# Mutating a nanobody against a CGGC domain-containing protein

The target was a CGGC domain-containing protein from unclassified Chloroflexota.

Target sequence, possibly a single domain of the protein: MVKIGIIRCYENSERCAGWNCFPAMANRTGKFEGYDKIEIVGFDTCGGCGHGKADKIVKNAKKLKQHGAEVIHLGNCIVGDCPSRDIYIKELKKRVKLPIIERTHGGPTPEQMAAYRAAEEAKKAKAAAARKARRERAKAGK

Starting nanobody, numbered sequentially along the chain: QVQLVESGGGLVQPGRSLRLSCAASGYDDFGIYAAWYRQAPGKQRELVASIAIGDRIKYADSVKGRFTISRDNGKNTVYLQMNSLKPEDTAVYYCNVGRKKYWGQGTQVTVSS

The two are predicted to dock like this:
């Protein structure tokens, strides 16, 4: 029996109650294919966006560890979409000292990863264009 | 597409050693579970050794003390060190990940005088 904690995106939690995480666990699909018996000790969040620090997600992971988690899975909403994912993974491995598994309901294929990277670059370009447009309006607005 | 490629099999005399390797591509969950199975002619495929998350290792009774499973997650590779080989170890050895979901093509190990 392996005791598992899951941490997913705080902002996404408003719209997602784990619709893909829990079926993947129940059916041993995606990142759960290697497990036999599992116990879920908690389903928590990263603690919120915006500060660039991993203190909140590390605190939440330590609570999962304290309640018996032997491994932490990071939700696809963090690994796929969160700008802080790399710092989160690094700090979790360093400060919590548990295995950190990226994703829950599947790993990306090379095709899926390429599509994700293209979407991220388009999003960054859109945000950068919006910031530039605001700066240009501020100059013109006197 | 998951691909598993076994290597390191061969013909050896009793008492000798072999080291099997299995390299994976298209599969990045090696740290959760990996295993070696074997199948002798006319027999069913049987578990030889497995290594799961938290370094939880199991061996078949017939190989315990002689075989050692290990892995290198950075290389997506699992190994089987087979010492003190016996004729009854003769089989095709298969790498497995995903709890019987993904299999390699197998590598032949023959232990004969």
């Amino acid at each position: 029996m392996v005791k598992i904690g899951i941490i997913r995106c705080y902002e996404n939690s408003e719209r997602c109650a784990g619709w893909n995480c829990f079926p993947a666990m129940a059916n041993r699909t995606g990142k759960f294919e290697g497990y036999d018996k599992i116990e879920i000790v908690g389903f928590d969040t990263c603690g919120g966006c915006g500060h660039g620090k991993a203190d909140k997600i590390v605190k939440n992971a330590k609570k999962l560890k304290q309640h018996g988690a032997e491994v932490i899975h990071l939700g696809n909403c963090i690994v796929g979409d969160c700008p802080s994912r790399d710092i989160y993974i690094k700090e979790l491995k360093k400060r919590v000292k548990l295995p950190i598994i990226e994703r829950t309901h599947g790993g990306p294929t090379p095709e899926q990863m390429a599509a994700y990277r293209a979407a991220e670059e388009a999003k960054k370009a859109k945000a950068a264009a919006a910031r530039k447009a605001r700066r240009e309006r501020a100059k013109a607005g006197k | 597409q998951v691909q598993l490629v076994e290597s390191g099999g061969g013909l050896v005399q009793p008492g000798r050693s072999l080291r099997l390797s299995c390299a994976a591509s298209g599969y990045d969950d090696f740290g959760i579970y990996a295993a070696w199975y074997r199948q002798a002619p006319g027999k069913q495929r049987e578990l030889v050794a497995s290594i799961a998350i938290g370094d939880r290792i199991k061996y078949a009774d017939s190989v315990k003390g002689r075989f050692t499973i290990s892995r290198d997650n950075g290389k997506n590779t699992v190994y089987l060190q087979m010492n003190s080989l016996k004729p009854e170890d003769t089989a095709v050895y298969y790498c497995n990940v995903g709890r019987k979901k993904y299999w390699g093509q197998g590598t032949q190990v023959t232990v004969s005088s």

All structures and effects described here came from a structure prediction model rather than from measurement, and real binding may differ.

## Across the nanobody's CDR loops

Round 1 changed R to K at position 99, in CDR3, and was expected to hurt. The mutation kept the positive charge but replaced arginine's broad guanidinium group with a compact amine. Neither version could be placed on the target with confidence, so there were no reliable contacts to explain the difference. The starting design remained the parent sequence, the best so far and the basis for the next mutation.

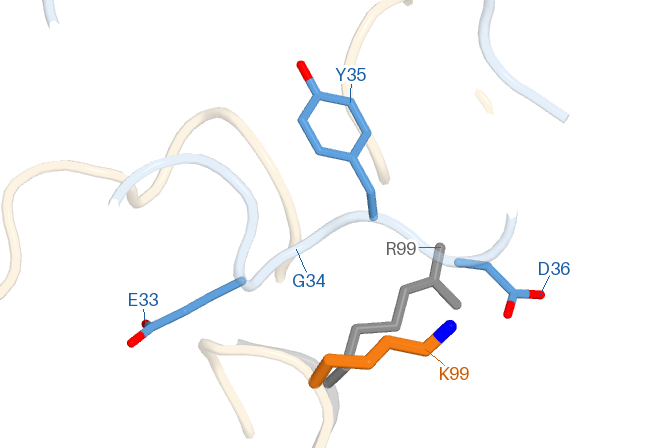
R to K at nanobody position 99, with the old side chain in gray, the new one in orange, and target residues E33, G34, Y35 and D36 in blue. These views use one predicted model apiece and draw its polar contacts as dashes; some don't hold up in repeat predictions, and the text doesn't count them.

In round 2, I to D at position 32, in CDR1, was also expected to hurt. A branched hydrophobic side chain became a small charged one, which is much more costly to take out of water. How the nanobody sat on the target was still uncertain, so the cause stayed unknown, and isoleucine was retained.

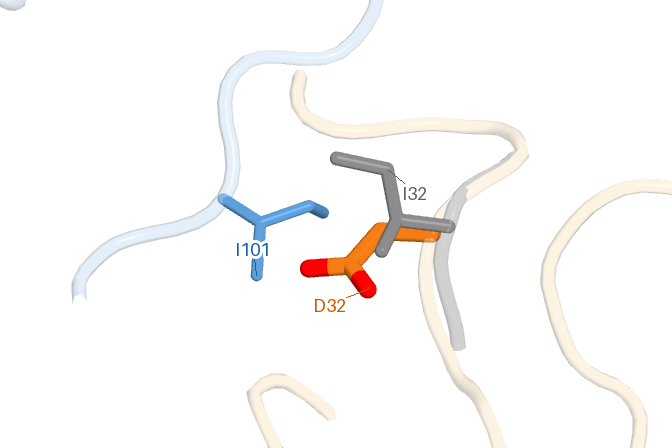
I to D at nanobody position 32 near target I101, with the old nanobody overlaid on the new pose.

Round 3 reversed a charge in CDR3 with K to D at position 101, and the model expected it to do harm. With no dependable binding mode before or after, the loss could not be traced to any partner on the target. Lysine stayed.

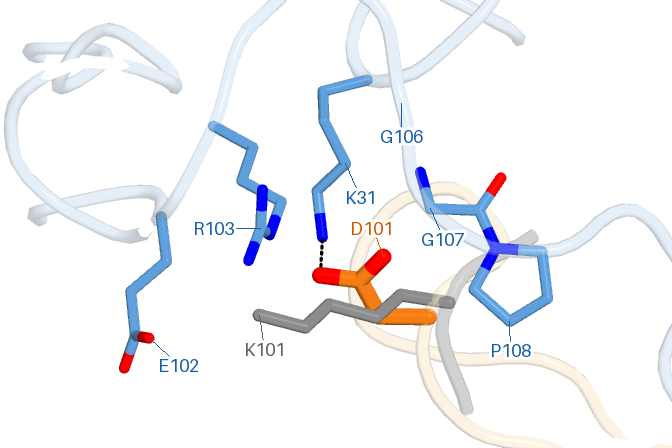
K to D at nanobody position 101 near target K31, E102 and R103, with the old nanobody overlaid on the new pose.

D to F at position 29, in round 4, was likewise expected to hurt. Putting a large aromatic ring in place of this CDR1 acid left the docking unresolved, and the mutation was discarded without a structural explanation.

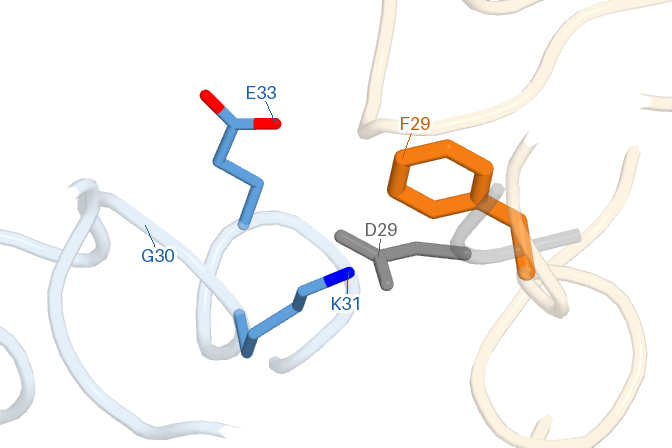
D to F at nanobody position 29, shown with target G30, K31 and E33.

Round 5 changed G to L at position 54, in CDR2, and was expected to help a great deal. The nanobody now had a credible position on the target, with the new leucine resting against the target's E70, V71 and P99. Glycine has no side chain to offer such a surface, whereas leucine can cover a valine, a proline ring and the carbon stem of a glutamate. That hydrophobic fit probably gave the nanobody an anchor. The L54 design became the parent sequence.

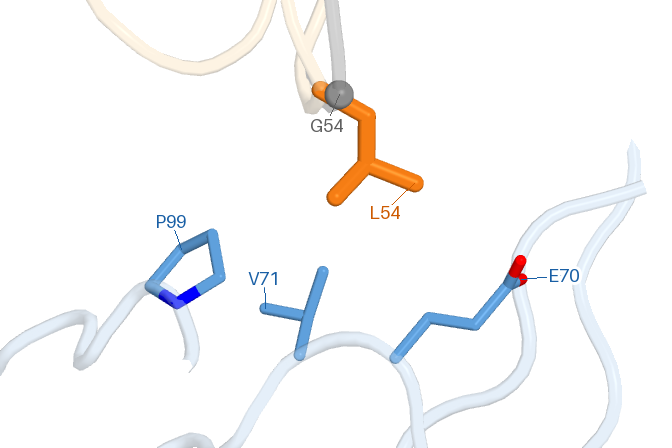
G to L at nanobody position 54, shown with target E70, V71 and P99.

## The target's loop from K31 to D36

Round 6 repeated R to K at position 99 on the new parent sequence, and again it was expected to hurt. This time there were contacts to compare. The arginine had lain along the target's G34, Y35 and D36 and formed a hydrogen bond to the backbone of G34. Lysine kept only the packing against G34. Positive charge alone was apparently not enough, perhaps because the slimmer side chain covered less of the loop. Arginine stayed.

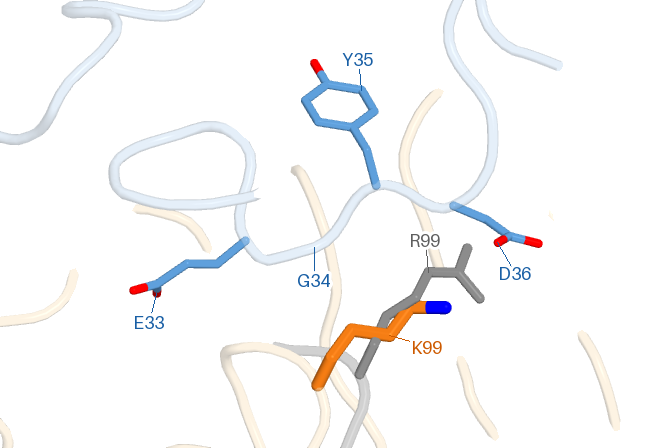
R to K at nanobody position 99, shown with target E33, G34, Y35 and D36.

In round 7, I to H at position 32 was expected to hurt badly. Isoleucine had nestled against the target's G34, Y35 and I101, spanning the loop and a strand. Histidine still touched target I101 and made a hydrogen bond to the backbone of target K31, but it left G34 and Y35. The nanobody's D28 also lost its salt bridge to K31. Together with the earlier aspartate result, this suggested that the site needed nonpolar bulk, for which a new hydrogen bond was poor compensation. The parent sequence was unchanged.

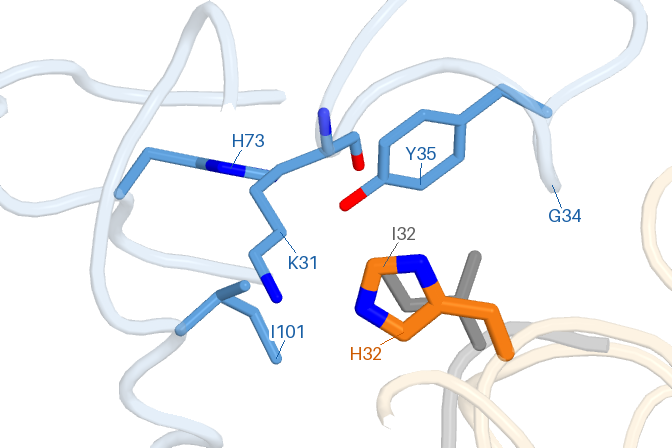
I to H at nanobody position 32, shown with target K31, G34, Y35, H73 and I101.

Round 8 brought D to G at position 29, a mutation expected to help. The aspartate had packed against target K31 and formed a salt bridge with it, while glycine only grazed that lysine. The gains came at neighboring positions. The nanobody's Y27 picked up a hydrogen bond to target E33, and its D28 added packing and a backbone hydrogen bond to K31, although I53 in CDR2 lost touch with target V71.

Glycine allows backbone shapes that other residues disfavor, so it may have let CDR1 settle more closely against the target. That would also fit the poor showing of bulky phenylalanine here, though that variant was tested without a reliable pose. G29 joined L54 in the parent sequence.

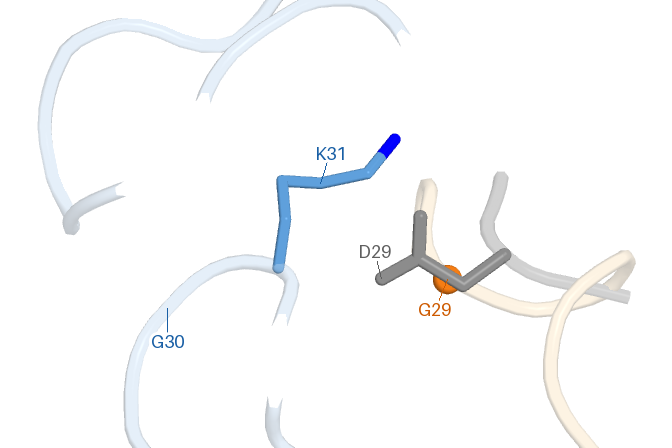
D to G at nanobody position 29, shown with target G30 and K31.

Y to F at position 33, the CDR1 mutation of round 9, was expected to make little difference. Both rings packed against target G34, whose lack of a side chain lets a flat group approach the backbone. The tyrosine hydroxyl therefore seemed dispensable. With no clear gain, the parent sequence kept Y33.

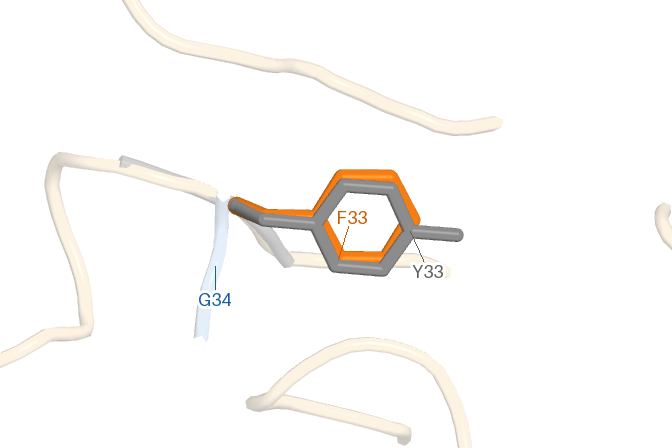
Y to F at nanobody position 33, shown with target G34.

Round 10 tried R to L at position 99, and the expected effect was about neutral. Leucine preserved the packing against target G34 and D36, but gave up Y35 and the hydrogen bond to the G34 backbone. Meanwhile, the nanobody's Y102 took over from Y27 as a hydrogen-bond partner of target E33, and packed against it too. Neither arginine's charge nor its hydrogen bond appeared essential. Leucine may have fared better than lysine because it still reached D36, or because Y102 made up the difference. R99 was retained.

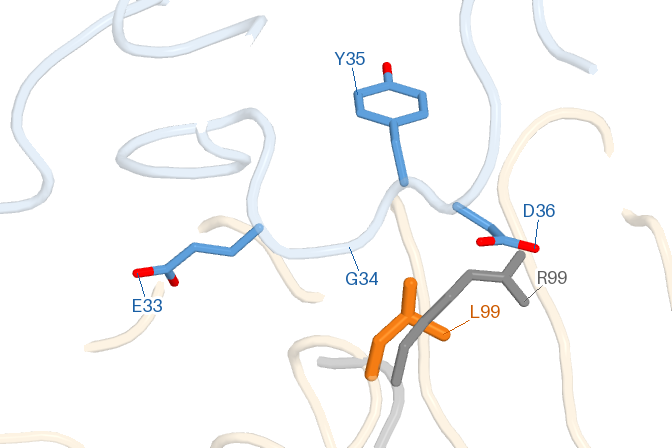
R to L at nanobody position 99, shown with target E33, G34, Y35 and D36.

In round 11, R to Y at position 99 was expected to hurt. Like leucine, tyrosine packed against target G34 and D36 and lost arginine's other contacts. It even added a hydrogen bond to D36, while the nanobody's Y102 gained one to target E33.

More distant contacts shifted as well. The nanobody's I53 moved from target Y35 to V71 and P99, its L54 came off V71, and its I32 came off K31. The rigid ring may have nudged the whole nanobody into a poorer fit, so reaching D36 was no guarantee of a good result. The mutation was dropped.

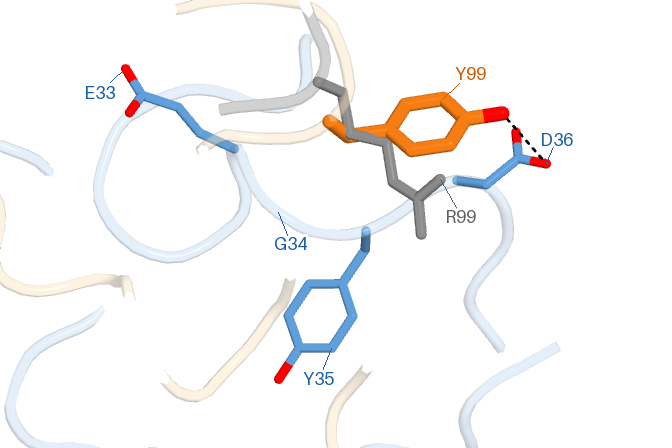
R to Y at nanobody position 99, shown with target E33, G34, Y35 and D36.

Round 12 changed G to E at position 31, in CDR1, which the model expected to help. The glycine had made no consistent contact, whereas glutamate formed a salt bridge with target K31. Next door, the nanobody's I32 shifted its packing from K31 to target I101, and its D28 lost the backbone hydrogen bond to K31. The likely benefit was that an idle position now offered a negative charge within reach of the lysine. E31 was carried forward alongside G29 and L54.

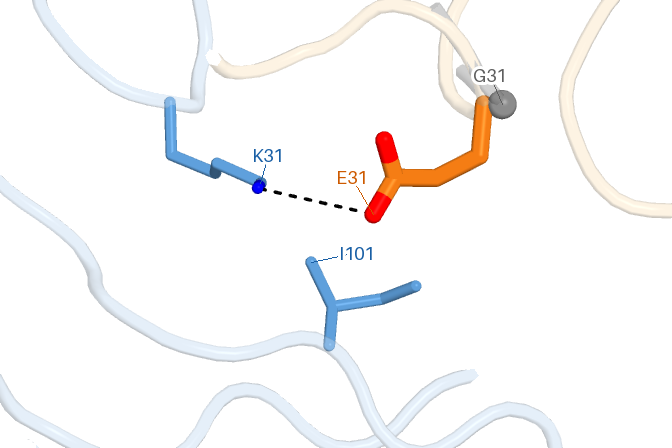
G to E at nanobody position 31, shown with target K31 and I101.

## The target's surfaces around E70 and R103

L to D at position 54, in round 13, was expected to do severe harm. Of leucine's partners on the target, E70, V71 and P99, aspartate kept only the proline. The nanobody's R56 lost its hydrogen bond to the backbone of target M1, and its R99 lost contact with target Y35. New packing by nanobody I53 on target V71 and P99, and by nanobody E31 on target I101, did not make up for this.

Aspartate is similar to leucine in shape, but its charge probably suited neither the hydrophobic patch nor the acidic E70 beside it. With both glycine and aspartate far behind, the case for a nonpolar anchor grew, and L54 stayed.

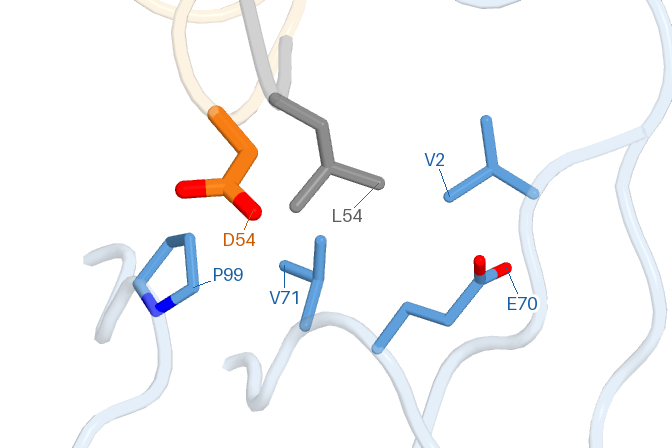
L to D at nanobody position 54, shown with target V2, E70, V71 and P99.

Round 14 made R to P at position 56, in CDR2, and this too was expected to hurt. Arginine had formed a salt bridge with target E70 and a hydrogen bond to the backbone of target M1. Proline, short and unable to donate a hydrogen bond, made no lasting contact. Across the interface, nanobody R99 slipped off target Y35 and D36, and nanobody Y102 replaced Y27 at target E33. The nanobody's D28 and E31 made small gains at target K31 and I101, respectively. The missing polar contacts were a plausible cause, though proline's rigid backbone may also have contributed. Arginine was kept.

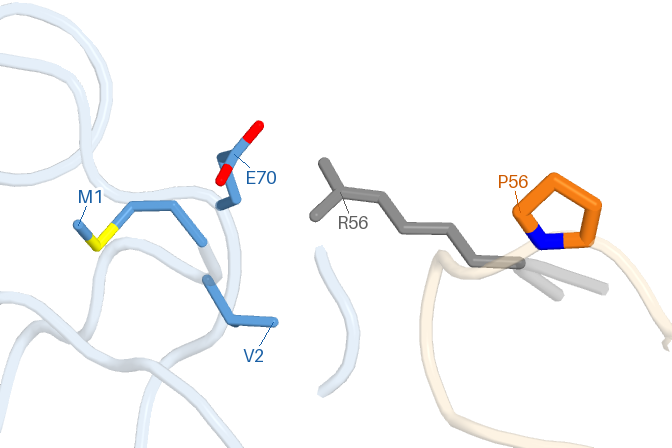
R to P at nanobody position 56, shown with target M1, V2 and E70.

In round 15, D to E at position 28, in CDR1, was expected to hurt. Aspartate had formed salt bridges with both K31 and R103 of the target. Glutamate kept the bridge to R103 and the packing on K31, but had a backbone hydrogen bond to the lysine in place of the salt bridge. The nanobody's E31 lost its bridge to K31 as well, while gaining packing on target I101, and its I53 gained packing on target P99. One extra methylene apparently upset the arrangement of acids around the lysine, so D28 stayed.

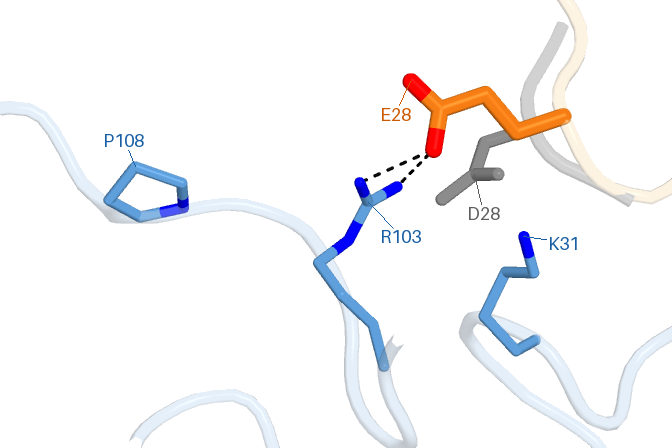
D to E at nanobody position 28, shown with target K31, R103 and P108.

## The whole interface

The best design was the one from round 12, carrying D to G at position 29, G to E at position 31 and G to L at position 54. It was expected to bind far better than the starting nanobody, and its interface was modelled with confidence.

Final nanobody: QVQLVESGGGLVQPGRSLRLSCAASGYDGFEIYAAWYRQAPGKQRELVASIAILDRIKYADSVKGRFTISRDNGKNTVYLQMNSLKPEDTAVYYCNVGRKKYWGQGTQVTVSS

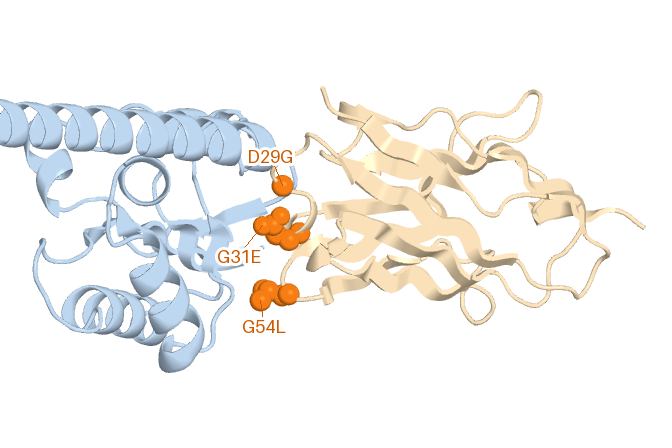
The final complex, with the target in pale blue, the nanobody in pale orange and the side chains that differ from the start as orange spheres.

The predictions favored hydrophobic side chains at the heart of the interface. The nanobody's L54 covered target E70, V71 and P99, its I32 met target G34, Y35 and I101, and its untested I53 lay against target V2 and Y35. Aspartate at 54 and histidine at 32 were the most damaging replacements.

Around that core, the model preferred well-placed complementary charges: a short aspartate at nanobody position 28 for target K31 and R103, glutamate at 31 for K31, and arginine at 56 for target E70 and the M1 backbone. The nanobody's K101 and Y27 engaged target E33. Glycine was favored at position 29, even at the cost of a salt bridge.

Over the target's G34 there was more freedom, with tyrosine or phenylalanine acceptable at nanobody position 33, and arginine or leucine at 99. Besides polar groups in the hydrophobic core, the predictions argued against lysine or tyrosine at 99, proline at 56 and a longer acid at 28.